# Editing a nanobody against a short-chain alcohol dehydrogenase

Target, a short-chain alcohol dehydrogenase from the IRL clade: MAEAPSANTTLRLAGKIAIVTGGASGIGEATAHVFANEGVRKVVIADIQDELGNQVAMSIGNERCAFIHCDVANEDEVQNLIQTTVNTYGQKLKGSSL

Starting nanobody, numbered sequentially along the chain: QVQLQESGGGLVQAGGSLRLSCAASGTIDIIYYAGWYRQAPGKERELVAGIYSGGSTKYADSVKGRFTISRDNAKNTVYLQMNSLKPEDTAVYYCAVRELDRDTGQTSGLYWGQGTQVTVSS

Structure prediction before any mutation:
């Protein structure tokens, strides 16, 4: 299981998915762009700012980036984020690589 | 385009029980988060209970042990069982839902219902 994220941290799941906390603005937004440009198969930005987060995901491109609402101070929300990310993208990404 | 319809509110004596329902319809995919919020006159809307797609729940301290949130995924419906009701529970109760788009893996903002009145008489 990945470590619980802090407010501006990145989690990588199996090397194919990067989760960027605080990714709706500032350093987190810039980090999300960098990972997308480095060719990580999917970047997930996790933030409480729904409008900004969706805008960032759209600007990077929804085929490579998605926004998931998450209050990272809440351990249950972080667990749900990770589980949702693995369930949503692990199947799609692994299906194409099998 | 999610629509939420609350039901089950009404007038009840202190110590009584009510069960609120929130049916989600329209072009809904997956309920990522659902919550019940309440607003009494002159106060700000506050969280009462929430449930995440993974099944974990959260509760306001003032309702812990008395209220239980649950969901029926087959019906896209969220429930709030309210027991041991007190006059201070009197408020308009609102359902809120955050959707997960299965295709993009993105969450939506909160969709809100219109509210249902709960009145607890002493």
């Amino acid at each position: 299981m990945a470590e619980a994220p802090s407010a501006n941290t990145t989690l990588r799941l199996a090397g194919k998915i990067a989760i960027v906390t605080g990714g709706a603005s500032g350093i987190g937004e810039a980090t999300a762009h960098v990972f997308a440009n480095e060719g990580v198969r999917k970047v997930v930005i996790a933030d409480i700012q729904d409008e900004l987060g969706n805008q960032v995901a759209m600007s990077i491109g929804n085929e490579r980036c998605a926004f998931i609402h998450c209050d990272v101070a809440n351990e249950d929300e972080v667990q749900n984020l990770i589980q949702t990310t693995v369930n949503t993208y692990g199947q799609k990404l692994k299906g194409s690589s099998l | 385009q999610v629509q939420l319809q609350e039901s089950g509110g009404g007038l009840v004596q202190a110590g009584g029980s009510l069960r609120l329902s929130c049916a989600a319809s329209g072009t809904i995919d997956i309920i990522y988060y659902a919550g019940w919020y309440r607003q009494a006159p002159g106060k700000e809307r506050e969280l009462v209970a929430g449930i995440y797609s993974g099944g974990s729940t959260k509760y306001a301290d003032s309702v812990k042990g008395r209220f239980t949130i649950s969901r029926d995924n087959a019906k896209n419906t969220v429930y709030l069982q309210m027991n041991s009701l007190k006059p201070e529970d009197t408020a308009v109760y609102y359902c809120a839902v955050r959707e997960l788009d299965r295709d993009t893996g993105q969450t939506s903002g909160l969709y809100w219902g219109q509210g249902t009145q709960v009145t607890v008489s002493s």

All structures and outcomes here are predictions from a structural model, and none has been measured.

## Y32S

Against the target, Y32S is predicted to be strongly unfavorable. In the starting design, our first reference, Tyr32 of CDR1 rests against target Ile68, Asn80 and Thr84. With serine, the binder has no reliable placement, probably because so small a side chain cannot bridge the target's strand and helix.

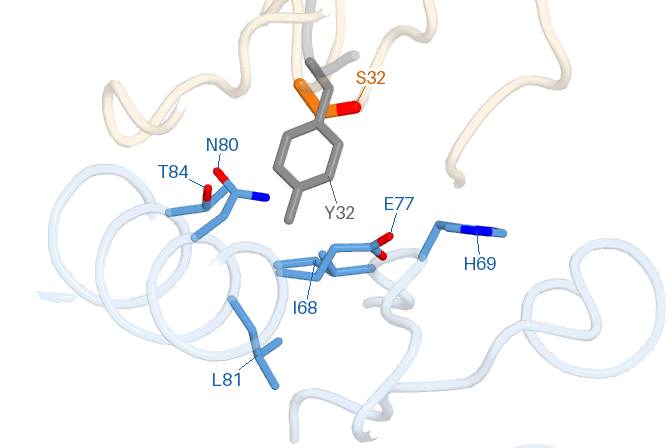
Y32S near target Ile68, Asn80 and Thr84, with the old side chain gray, the new one orange and target residues blue. These views use one predicted model apiece and draw its polar contacts as dashes; the discussion ignores those that don't recur across predictions.

## Y32L/R98K/Q106S

This mutant is predicted to reduce affinity sharply. Besides losing the ring at 32, it changes two CDR3 residues: Arg98, which forms a salt bridge with target Asp50 and hydrogen-bonds to His69, and Gln106, which meets target Ala66 and Phe67. No dependable complex emerges, and the edits' effects cannot be separated.

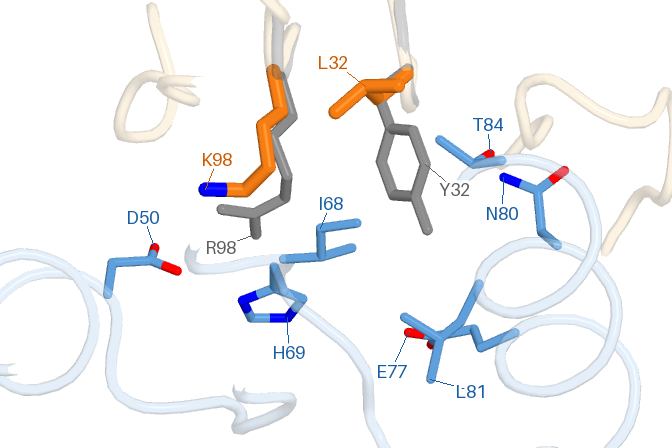
Y32L and R98K, laid onto the earlier pose, near target Asp50, Ile68 and His69.

## L110R

Consider L110R, which hurts predicted binding. Leu110 in CDR3 only grazes target Asp50, and arginine finds no lasting partner despite its complementary charge. Hydrogen bonds appear elsewhere while binder Leu100, Thr104 and Gln106 lose contacts, so the cost may be indirect.

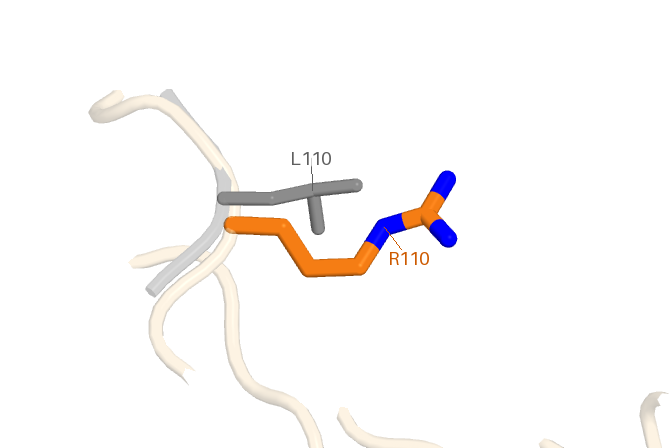
L110R, with no target residue close enough to be drawn.

## R98T/R102T/D103N

In summary, this mutant is a large predicted setback, and its placement is uncertain. Threonine cannot reproduce Arg98's salt bridge to target Asp50, a plausible cause. However, CDR3 also changes at Arg102, on the interface's fringe, and Asp103, whose backbone bonded to target Lys92.

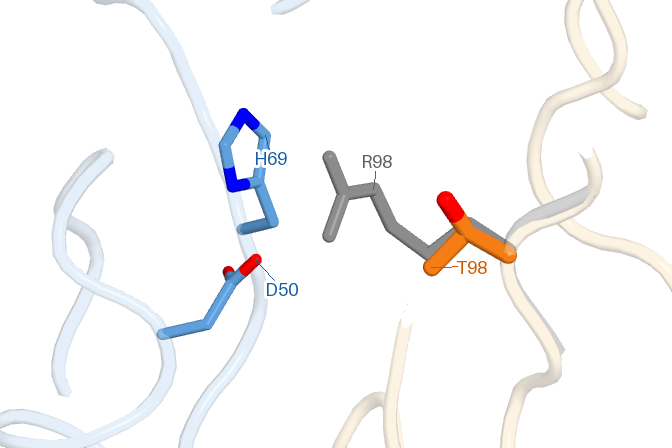
R98T, laid onto the earlier pose, near target Asp50 and His69.

## R98K/G105Y

R98K/G105Y is predicted to be very unfavorable, with no convincing complex. Lysine keeps the charge but lacks arginine's flat, hydrogen-bonding tip. Gly105 in CDR3 skims target Ala66, Thr88 and Tyr89, where a ring may not fit. Either edit could be responsible.

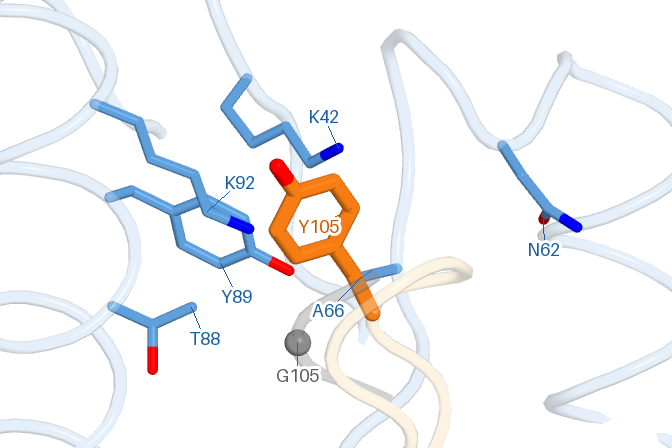
G105Y, laid onto the earlier pose, near target Ala66, Thr88 and Tyr89.

## Y32F/T107S/G109P

Predicted affinity falls steeply for this mutant, and the binder finds no settled position. Tyr32 loses its hydroxyl, and proline stiffens CDR3 at a marginal contact. Thr107, which pairs backbones with target Phe67, loses a methyl group that may support its contact with target Ile68.

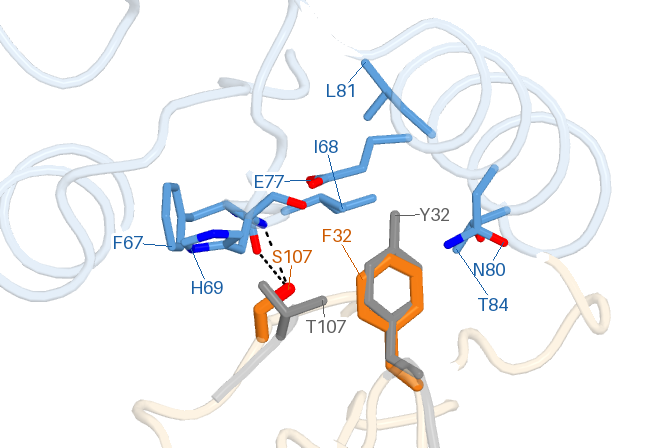
T107S and Y32F near target Phe67, Ile68 and His69.

## S53G/D103S/Q106F

Now take S53G/D103S/Q106F, which weakens modelled binding. Phe106 spreads across target Asn54, Ala57, Met58, Asn62 and Ala66. But CDR2 loses Ser53's hydrogen bond to target Asn80, position 103 lets go of target Lys92, and several other contacts vanish. These losses may outweigh the ring's added packing.

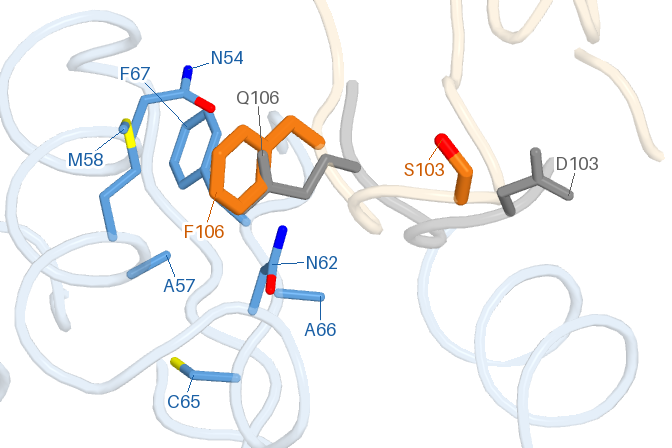
Q106F and D103S, with target Asn54, Ala57, Met58 and Ala66.

## G54T/E99A/G109P

This mutant is a predicted improvement and becomes the reference. Thr54 in CDR2 keeps glycine's backbone bond to target Asn80 and adds packing against Asn80 and Gln83. In CDR3, position 99 still has no lasting contact and 109 stays peripheral. Binder Tyr32 gains hydrogen bonds to target His69 and Asn80. No single edit can take the credit.

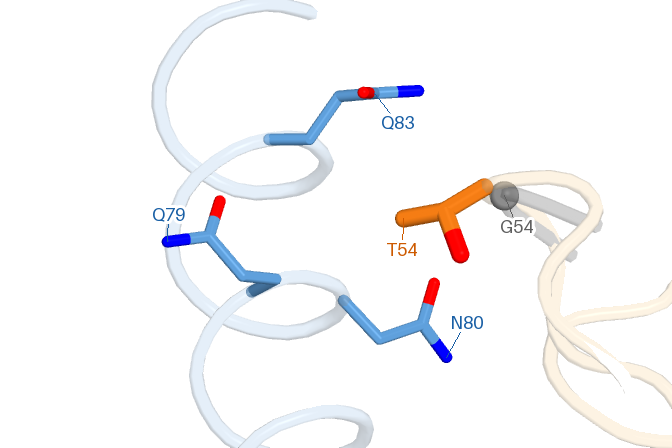
G54T beside target Gln79, Asn80 and Gln83.

## Q106F

On its own, Q106F is predicted to be favorable, and it joins the reference. Glutamine hydrogen-bonded to target Asn54 and the Phe67 backbone. Phenylalanine gives up those bonds but covers target Asn54, Ala57, Met58, Asn62, Ala66 and Phe67. Burying this partly nonpolar patch probably pays for the exchange.

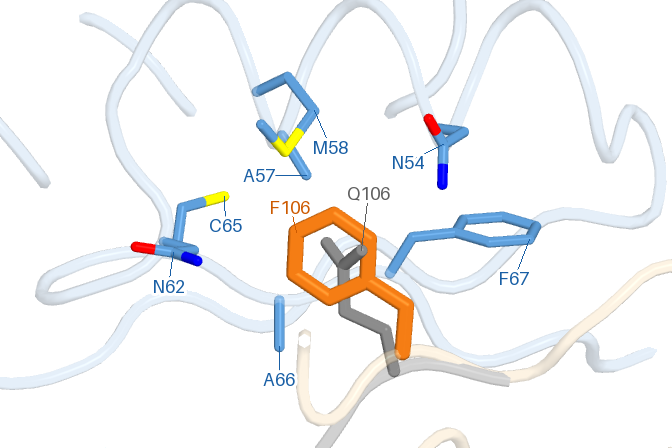
Q106F among target Asn54, Ala57, Met58, Ala66 and Phe67.

## T54L/R98F

This pair is predicted to be strongly affinity-reducing, with no trustworthy placement. Phenylalanine at 98 offers neither charge for target Asp50 nor a hydrogen bond for His69. Leucine also adds bulk where Thr54 lay against the target helix at Gln79, Asn80 and Gln83.

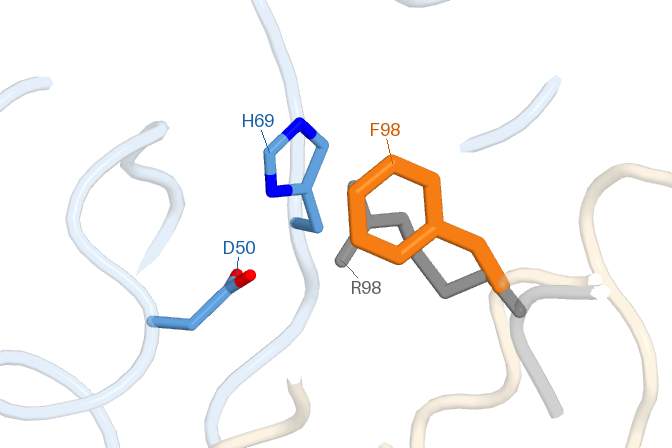
R98F, laid onto the earlier pose, near target Asp50 and His69.

## Y32Q/T104F/G105P

Next comes Y32Q/T104F/G105P, which badly hurts predicted binding and leaves the complex unresolved. Glutamine lacks Tyr32's broad ring, and phenylalanine enlarges a residue that merely brushed target Asn62. Proline restricts the backbone at 105, which was hydrogen-bonded to target Tyr89. Each could contribute.

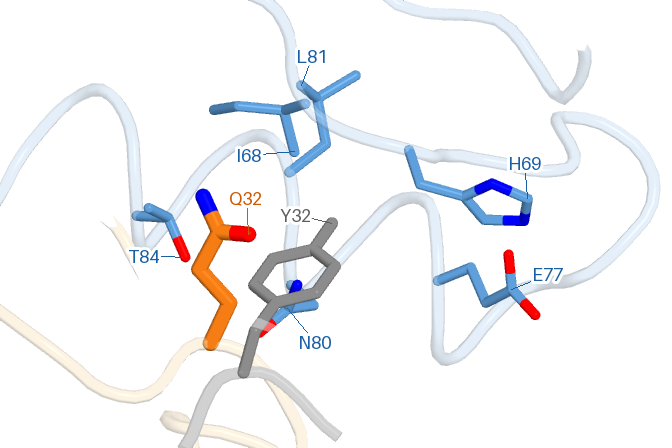
Y32Q near target Ile68, His69, Asn80 and Thr84.

## Y52F/T54D/L100V

The computed result is a major setback, with no reliable binding geometry. Tyr52 in CDR2, lying against target Asp76, Glu77 and Asn80, loses its hydroxyl. Asp54 brings negative charge near that acidic stretch, possibly causing repulsion, while valine shortens Leu100, which reached target Thr84.

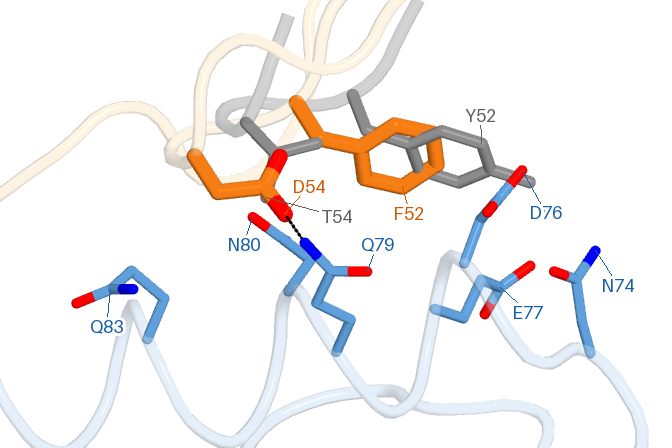
T54D and Y52F near target Asp76, Glu77 and Asn80.

## S53Q/T54V/T104L

This combination is predicted to be highly unfavorable. Gln53 keeps serine's hydrogen bond to target Thr84 but loses those to Asn80, suggesting that a short side chain fits better. Val54 still touches target Asn80 and Gln83 but leaves Gln79. Leu104 stays marginal, while binder Phe106 loses part of its patch.

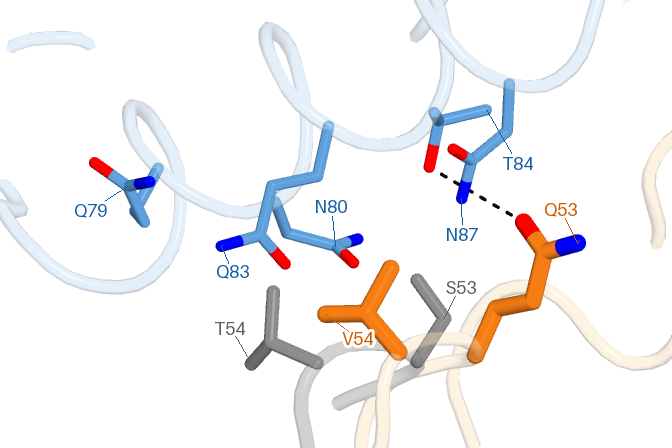
T54V and S53Q beside target Gln79, Asn80, Gln83 and Thr84.

## F106S/P109R

F106S/P109R is predicted to enhance affinity, and both edits enter the reference. Serine surrenders most of the ring's packing but still touches target Phe67 and hydrogen-bonds to its backbone. Arg109, like proline, only grazes target Asp50. Binder Tyr32 gains a bond to the backbone of target Leu81, and Thr107 one to target Asn54. The loop may seat better, though neither edit is isolated.

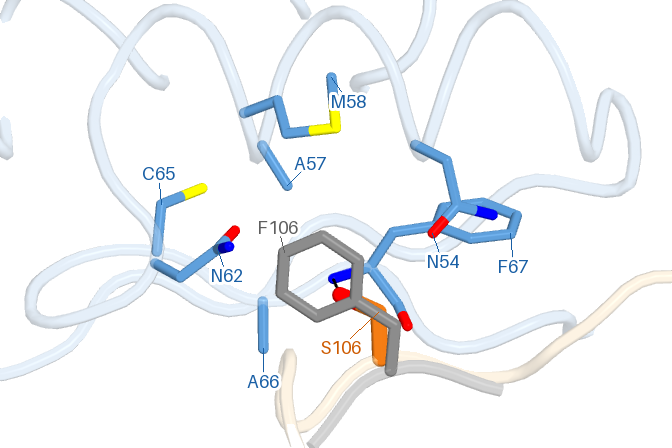
F106S near target Asn54, Met58, Ala66 and Phe67.

## Y32S/T107V/R109Y

Turn to Y32S/T107V/R109Y, which greatly weakens predicted binding. Ser32 retains contact with target Asn80 and Thr84 but loses Ile68, His69 and Leu81. Val107 merely leans on target Asn54, with threonine's hydrogen bonds gone, and Tyr109 adds only glancing contact. Losing the grip on the target strand probably matters most.

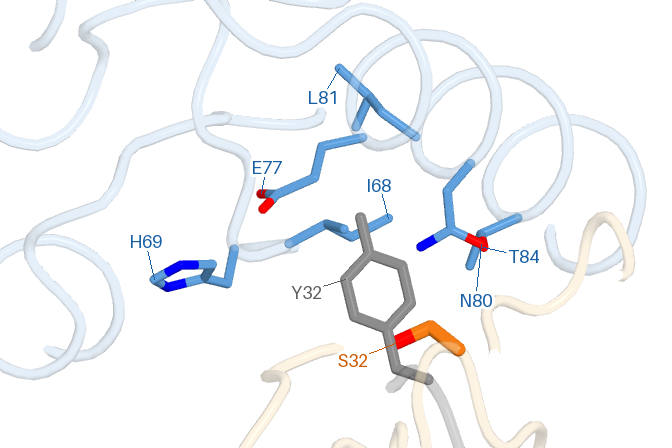
Y32S near target Ile68, His69, Leu81 and Thr84.

## S106F/T107V

Overall, this pair is a large predicted setback. Val107, similar to threonine in shape but without a hydroxyl, again loses the bonds to target Asn54, Phe67 and His69. Phe106 now only skims target Asn54 and Phe67. Since phenylalanine helped earlier, its fit may depend on neighboring binder residues such as Thr107.

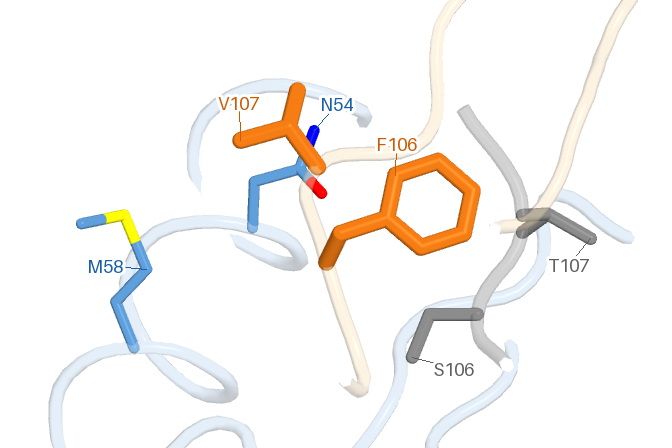
S106F and T107V near target Asn54 and Met58, with the old binder laid onto the new pose.

## T54G

T54G has essentially no predicted effect, so the reference keeps threonine. Glycine gives up packing against target Gln79, Asn80 and Gln83 and makes a backbone bond to Asn80, while binder Ser53 loses its own. Threonine's packing therefore seems dispensable here.

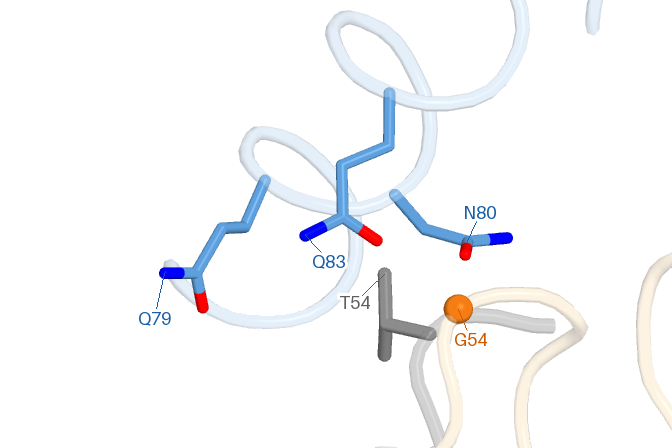
T54G beside target Gln79, Asn80 and Gln83.

## R98Y

R98Y is predicted to lower affinity markedly. Tyrosine touches and hydrogen-bonds to both target Asp50 and His69, but it cannot form a salt bridge. Binder Tyr32 and Ser106 also lose contacts, while others appear elsewhere. Arginine's charge and shape probably both matter.

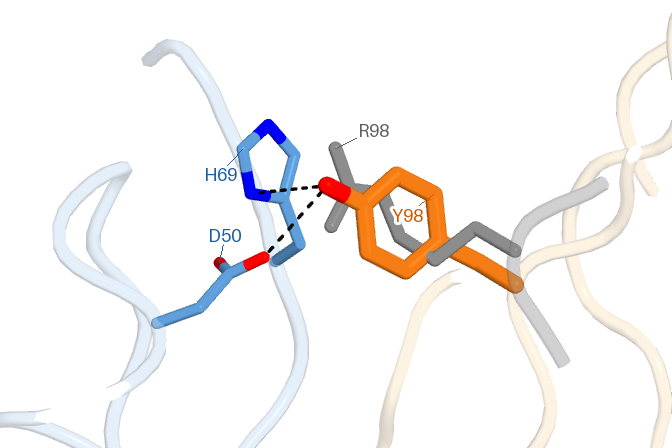
R98Y near target Asp50 and His69.

## The final design

The best design carries G54T/E99A/Q106S/G109R. It is predicted to bind far better than the start, with a confidently modelled interface.

Final sequence: QVQLQESGGGLVQAGGSLRLSCAASGTIDIIYYAGWYRQAPGKERELVAGIYSTGSTKYADSVKGRFTISRDNAKNTVYLQMNSLKPEDTAVYYCAVRALDRDTGSTSRLYWGQGTQVTVSS

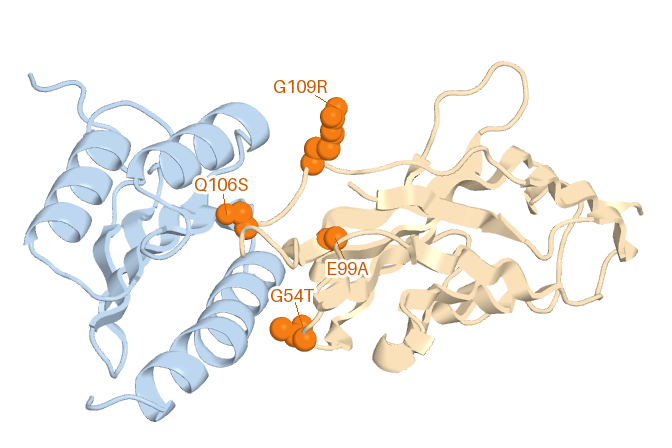
The final complex, with the target pale blue, the binder pale orange and side chains that differ from the start as orange spheres.

## What this target wants

The predictions favor a binder that grips both the target's Phe67–His69 strand and its helix around Asn80. Tyr32 spans the two with its ring and hydrogen bonds, and Arg98 pairs with target Asp50 and His69. Thr107 bonds along the strand, although its replacements were tested only alongside other edits.

Against the helix, the predictions favor keeping Tyr52 and small polar residues at 53 and 56, with threonine or glycine at 54. Binder position 106 can use either an aromatic ring or serine, depending on its surroundings.

They disfavor shrinking Tyr32, replacing Arg98 and putting arginine at 110. More tentatively, they also argue against valine at 107, tyrosine or proline at 105, and bulk or negative charge at 54.